Engineer: How does a small protein grip a surface where greasy leucine, phenylalanine and methionine side chains lie among polar groups that need partners once water is displaced? That is the problem at this site on a Cyanovirin-N domain-containing protein from Rhizoctonia solani.

The target sequence: MPDLRSFDTCQNMRIKQYNWLVATTTTHSGQEAESEIDLNEFIGMGGVKAYWGGRNLSLFSTHLRMDGTVLQFTMVKMSGPKYDPIIEYEDGSINLKEHIWVDHEGKLVYVS

The starting minibinder: QLAGPGENPWLLLQVNVRDPKTGEIVERHYDVYVEGLSPADRERVARRILETRTKLRTEAEARRFLRELQRLVERLRRQ

The two are predicted to dock like this:
């Protein structure tokens, strides 16, 4: 099993195109690399919070952004009738270092 | 069936498009009602949004795509 390095070794963490985490990483030899990973593949939103192992977080929230290793976002919660929904906004966060790591080649990986 | 707990019956079509009044790029979101679809069919609609939203440049394009999504949802409901 390859040795994985913590996500908090990365720099310039940011979100591109709604749902892509992009970061500057380091390979095992110390070279800088840039890597991207699609957060919609492993983060969903249920009830009032994001959760690991779900999908498609960016289809239920807006303004995905990074503060260090923490993903921040605004949940868009809709209820009520189909043609007159009640819309509620609530900020949320999830620390990506819980499950995002850097592999030997400097690639971001999700580990469940 | 829902893949995870507490998912609501709407998907968000969030897009950055040109505001026709100001000319500035603004965030818009539109709601896609997916109640009644199987989890697999919801995922198909979700994938269509994810594949397309970065290609939409204007509000007119986004609203046309919204109509296409609504037709897809209705088609999937009838299967």
């Amino acid at each position: 099993m390859p040795d994985l390095r913590s996500f908090d070794t990365c720099q310039n963490m940011r979100i591109k195109q709604y749902n892509w985490l992009v970061a500057t990483t380091t390979t095992h030899s110390g070279q800088e690399a840039e890597s991207e990973i699609d957060l919609n593949e492993f983060i969903g939103m249920g009830g009032v919070k994001a959760y690991w192992g779900g999908r498609n977080l960016s289809l239920f929230s807006t303004h995905l952004r990074m503060d260090g290793t923490v993903l921040q976002f605004t949940m868009v919660k809709m209820s009520g009738p189909k043609y007159d929904p009640i819309i509620e906004y609530e900020d949320g966060s999830i620390n990506l270092k819980e499950h995002i790591w850097v592999d030997h080649e400097g690639k971001l990986v999700y580990v469940s | 069936q829902l893949a995870g707990p507490g998912e609501n019956p709407w998907l968000l079509l969030q897009v950055n498009v040109r505001d026709p009044k100001t000319g500035e790029i603004v965030e818009r979101h539109y709601d896609v009602y997916v109640e009644g679809l199987s989890p697999a069919d919801r995922e198909r609609v979700a994938r269509r949004i994810l594949e397309t939203r970065t290609k939409l440049r204007t509000e007119a394009e986004a609203r046309r795509f919204l109509r296409e999504l609504q037709r897809l949802v209705e088609r999937l409901r009838r299967q």

Analyst: Every structure and outcome here is computed, and none rests on a binding measurement. On the binder's first strand, L12 forms a backbone hydrogen bond with target L59, while W10 rests against target M78, S79 and P85. From its first helix, I49 and L50 meet target L59, and R53 and T54 meet target Y18.

Engineer: What does the binder mutation L50->F do?

Analyst: It is predicted to be harmless, with no real gain. The larger ring keeps the helix against target L59 and also reaches target N40 and N56. Touching more surface brings no advantage here, so the starting design stays.

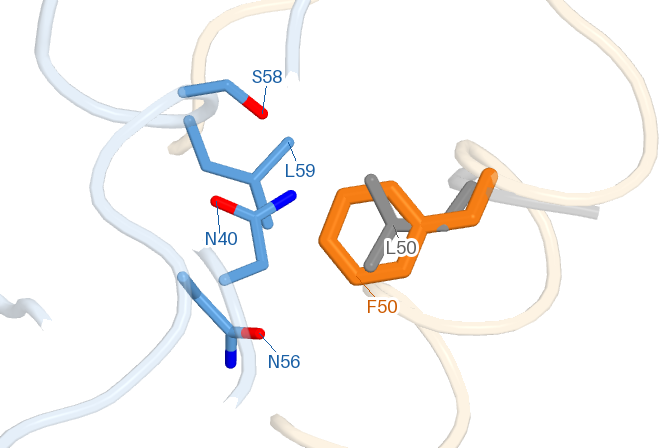
L50->F beside target N40, N56 and L59, with the old side chain gray, the new one orange and target residues blue. Throughout, dashed lines are the polar contacts of just the one model drawn; some don't hold up in repeat predictions, and the text doesn't count them.

Engineer: What about W10->L + L50->H?

Analyst: That comes out far behind in the prediction and is dropped. Leucine on the first strand retains target M78 but loses S79 and P85, while histidine stays on target L59 and hydrogen bonds to N56. Binder L12 also loses its packing with target L59. Removing the broad indole ring is a plausible cost, but so is placing a polar ring against leucine.

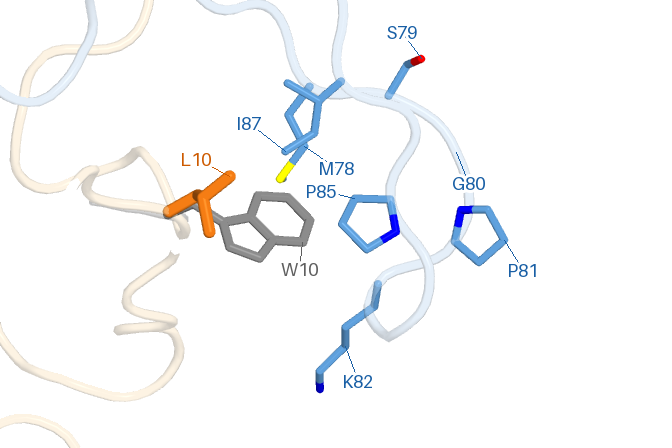
W10->L with target M78, S79, K82 and P85.

Engineer: And N8->S, in the loop before that strand?

Analyst: It is predicted to be helpful and gives the best design so far. Asparagine only grazes target F60, V76, K77 and M78, whereas serine settles against F60. Binder E7, W10 and H29 also gain contact with target F60, K82 and T62, respectively. The smaller side chain may let the loop sit closer.

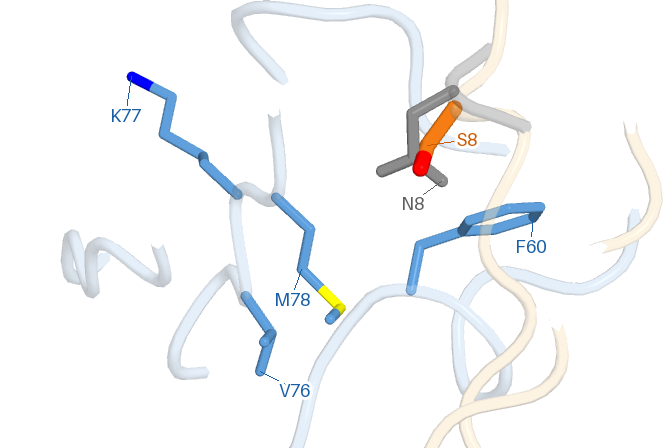
N8->S near target F60, V76, K77 and M78.

Engineer: With S8 in place, how does E7->R + Q14->W + Y33->F fare?

Analyst: It falls far behind in the prediction, so none of it is kept. Arginine loses the loop's contact with target F60 at position 7. Tryptophan hydrogen bonds to target T62 but gives up Y18, and binder N16 stops resting on that tyrosine too. Phenylalanine preserves the contact with target K82. The losses cast suspicion on the first two mutations, without separating them.

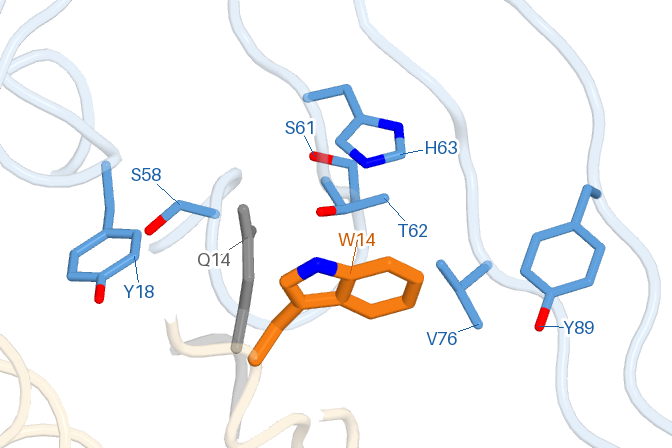
Q14->W among target Y18, S58, S61, T62 and H63.

Engineer: What happens with H29->N + E43->L?

Analyst: The pair is predicted to be very harmful and is discarded. On the second strand, asparagine scarcely reaches target T62, where histidine sat snugly. On the helix, leucine cannot replace glutamate's salt bridge to target R55 or its hydrogen bond to N56. Binder E7 and W10 also lose contacts, so the disturbance seems to spread.

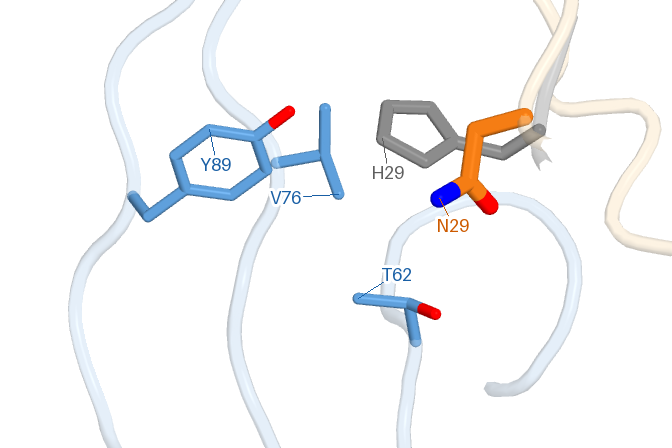
H29->N with target T62, V76 and Y89.

Engineer: And E7->R + L11->I + A46->G?

Analyst: This step also comes out far behind in the prediction. Arginine again leaves target F60, although isoleucine on the first strand maintains its own contact there. Alanine lightly brushes target N56 and L59, and glycine brushes only L59. Glycine may loosen the helix, but its share of the damage is unknown. The best design so far stands.

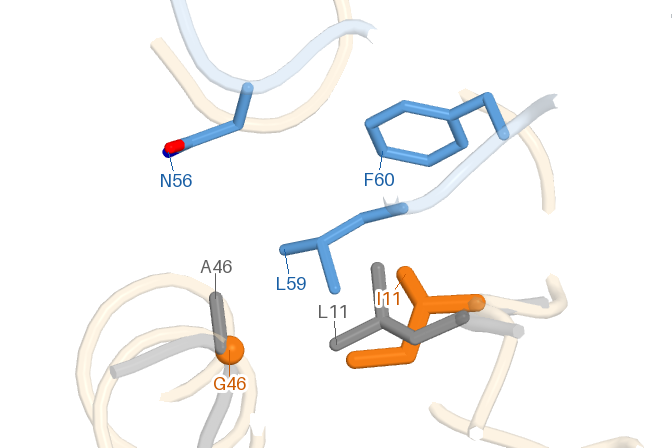
L11->I + A46->G beside target N56, L59 and F60.

Engineer: What does E7->K do alone?

Analyst: It is predicted to be harmful, so E7 stays. Lysine finds no lasting partner in place of target F60, and binder R53 loses its hydrogen bond to the backbone of target S58. Glutamate may suit the loop's position against that ring, which suggests that replacing it contributed to the earlier setbacks.

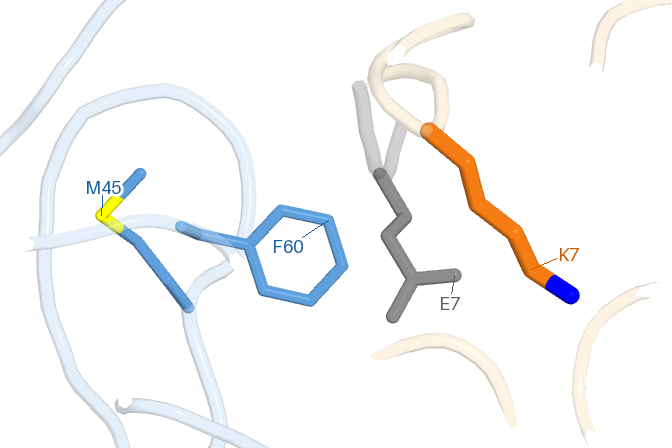
E7->K near target M45 and F60.

Engineer: How about V15->I, on the first strand?

Analyst: The prediction puts it level with the best design so far. Either side chain only skims target Y18, so the extra carbon seems to have little to do. V15 is retained.

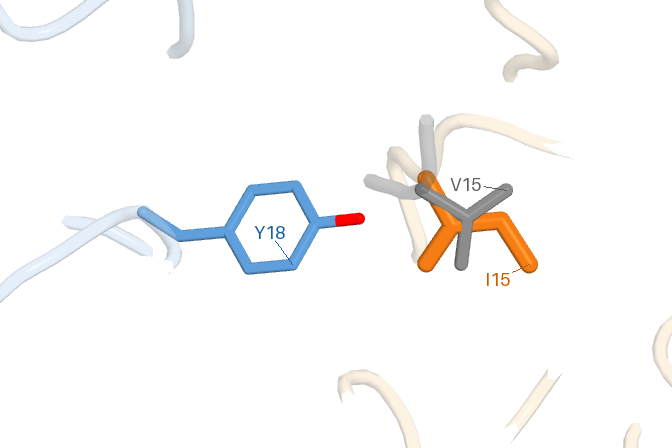
V15->I beside target Y18.

Engineer: And E43->S?

Analyst: It is predicted to be harmless, though it is not adopted. Serine loses both the salt bridge to target R55 and the hydrogen bond to N56. Such pairings often compete with water and yield little net benefit. The earlier cost of H29->N + E43->L therefore probably involves position 29 or leucine itself, more than the missing salt bridge.

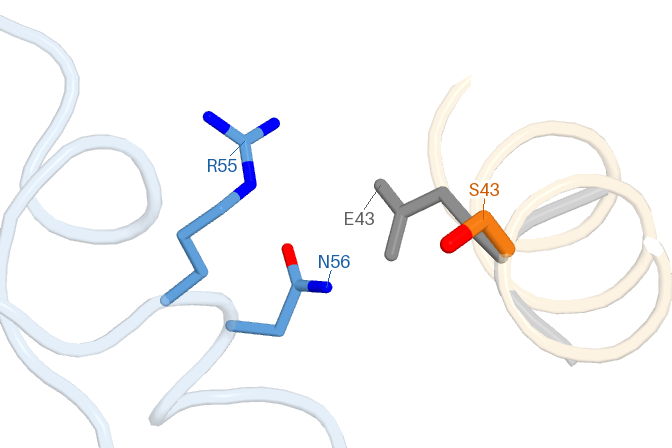
E43->S with target R55 and N56.

Engineer: What about A46->W, a turn along the helix?

Analyst: That is predicted to be very harmful, and A46 stays. Alanine sits just within reach of target N56 and L59. With tryptophan, the binder has no reliable placement, so new contacts cannot be described. My inference is that the gap is too narrow for so large a ring.

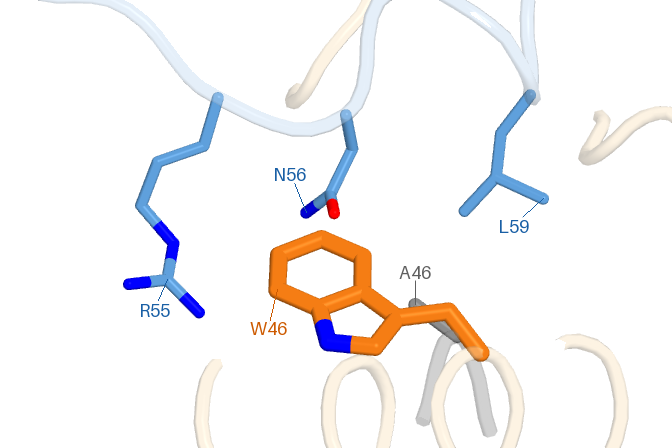
A46->W near target R55, N56 and L59.

Engineer: Back in the loop, how does P5->V do?

Analyst: It comes out about even in the prediction. Proline grazes target G46 and G47, while valine leans on F60. Binder Q14, N16 and E27 gain hydrogen bonds, and R53 loses its bond to the target backbone. These shifts bring no net benefit, so P5 remains.

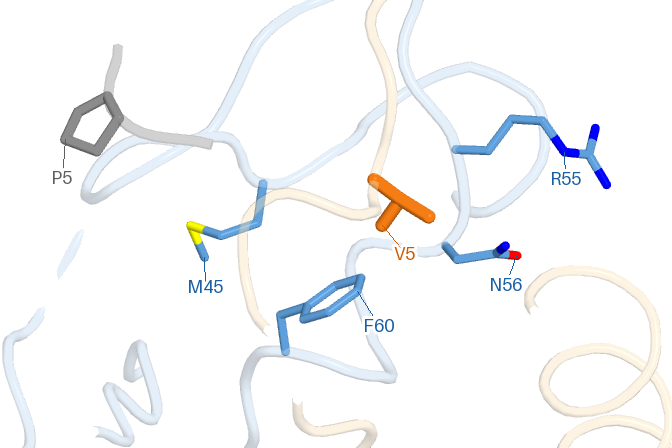
P5->V near target M45, R55, N56 and F60, with the old binder laid onto the new pose.

Engineer: And A3->L + E7->M + A46->N?

Analyst: That lands far behind in the prediction and is set aside. Leucine trades a faint contact with target Y51 for one with G47. Methionine loses target F60, as does neighboring binder S8. Asparagine presses against target L59, while binder L12 loses its packing there. Either a displaced loop or crowding at position 46 could be responsible.

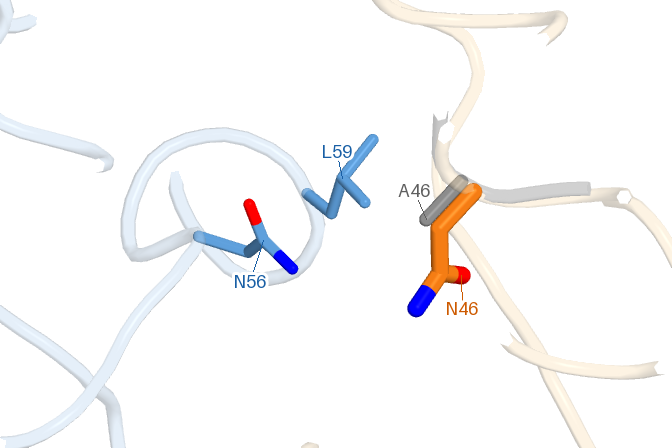
A46->N beside target N56 and L59.

Engineer: What does E43->Q do?

Analyst: It is predicted to be harmless, with no gain, so E43 stays. Glutamine loses the salt bridge to target R55 and only brushes N56, while binder Q14 gains hydrogen bonds to the target backbone. As with serine, the negative charge appears dispensable.

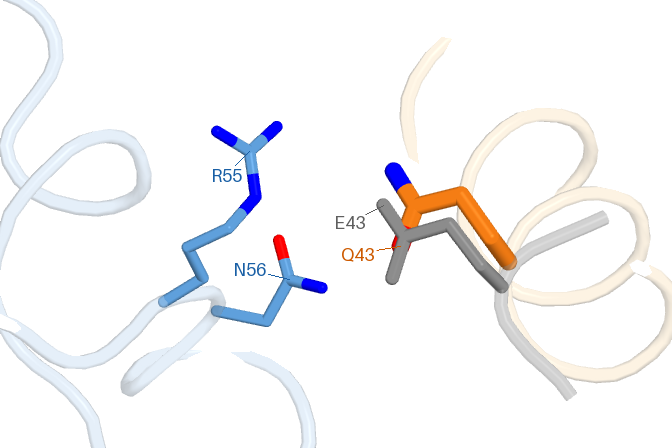
E43->Q with target R55 and N56.

Engineer: How about D31->N + R53->Y?

Analyst: It comes out ahead in the prediction and becomes the best design so far. On the helix, tyrosine keeps arginine's contact with target Y18 and hydrogen bond to N19. It gives up the bonds to target S58 but lies against Q17 and bonds to its backbone. On the second strand, asparagine touches target M78 as aspartate did. Binder W10 gains a hydrogen bond to the backbone of target K82, and binder Q14 to those of S58 and S61. An aromatic neighbor may suit target Y18, and a neutral amide may be easier to bury beside methionine, but neither mutation can take sole credit.

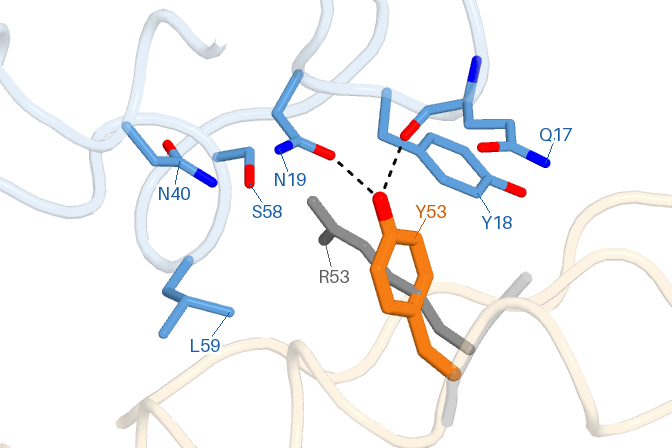
R53->Y among target Q17, Y18, N19 and S58.

Engineer: From there, what does G4->A + E27->L + L50->V do?

Analyst: It is predicted to be helpful, and all three are carried forward. Alanine turns the loop's glancing contact with target Y51 into a firm one. On the second strand, leucine gives up glutamate's hydrogen bond to target T62 and only skims the surface. Valine still covers target L59. Binder W10, L12 and N31 gain contact with target G80, V76 and P85, respectively, although Y53 loses its bond to target Q17. The combination may seat the strands more closely.

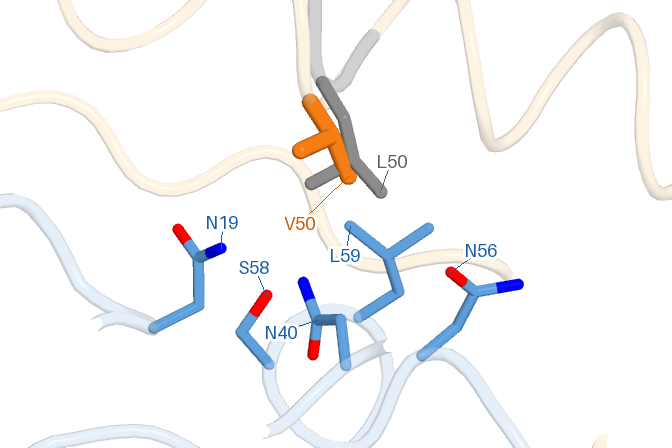
L50->V near target N40, N56, S58 and L59.

Engineer: And A4->V + Q14->L + I49->V?

Analyst: This step comes out behind in the prediction and is not kept. V4 loses target Y51, while V49 still meets target L59. Leucine lies against target Y18 and T62 as glutamine did, but cannot supply its hydrogen bonds to T62 and the backbone of S58 and S61. Binder H29 also leaves target T62. Unpartnered polar groups are a plausible cost, though the other mutations may contribute.

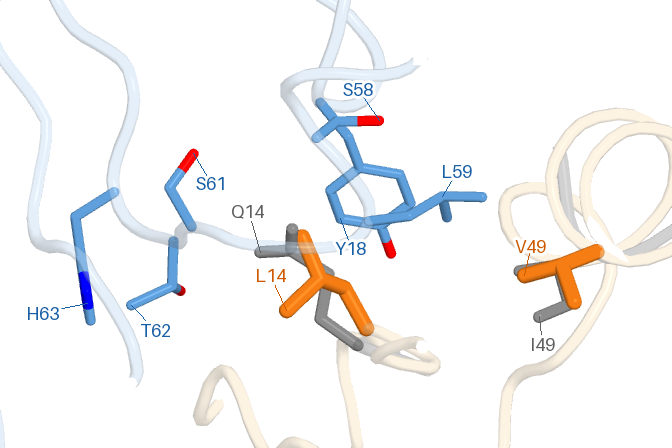
Q14->L + I49->V with target Y18, S58, L59, S61 and T62.

Engineer: Which design is best overall?

Analyst: The one carrying G4->A + N8->S + E27->L + D31->N + L50->V + R53->Y. It comes out far ahead of the start in the prediction, with a confidently modelled interface.

Its sequence: QLAAPGESPWLLLQVNVRDPKTGEIVLRHYNVYVEGLSPADRERVARRIVETYTKLRTEAEARRFLRELQRLVERLRRQ

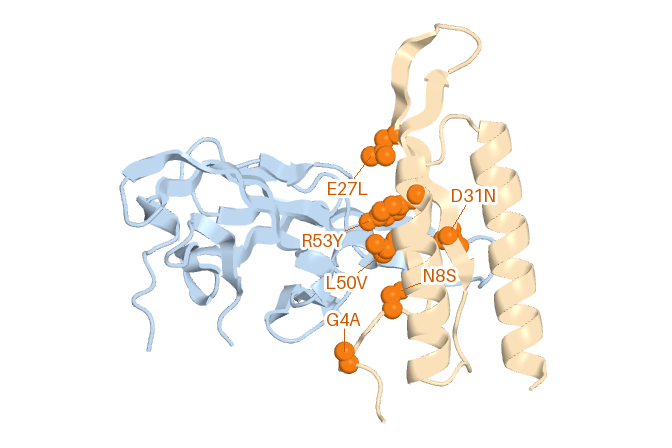
The final complex, with the target pale blue, the binder pale orange and side chains that differ from the start as orange spheres.

Engineer: So what does this target want from a binder?

Analyst: The predictions favor a hydrophobic center, with binder L12, I49 and V50 around target L59, L11 against target F60, and the broad W10 ring over target M78 and P85. Around it, they favor side chains that both pack and hydrogen bond: Q14 and H29 at target T62, and N16 and Y53 at target Y18. Much of that evidence comes from contacts or combined mutations, as does the case for small A4 and neutral N31.

Single mutations speak most clearly for serine at binder position 8 and glutamate over lysine at 7, both beside target F60, and against tryptophan at 46. Position 43 tolerates neutral polar residues, and 50 accepts hydrophobic side chains of several sizes. The predictions argue for leaving E7 and A46 alone and, less certainly, against shrinking W10 or replacing Q14 with a hydrophobic side chain.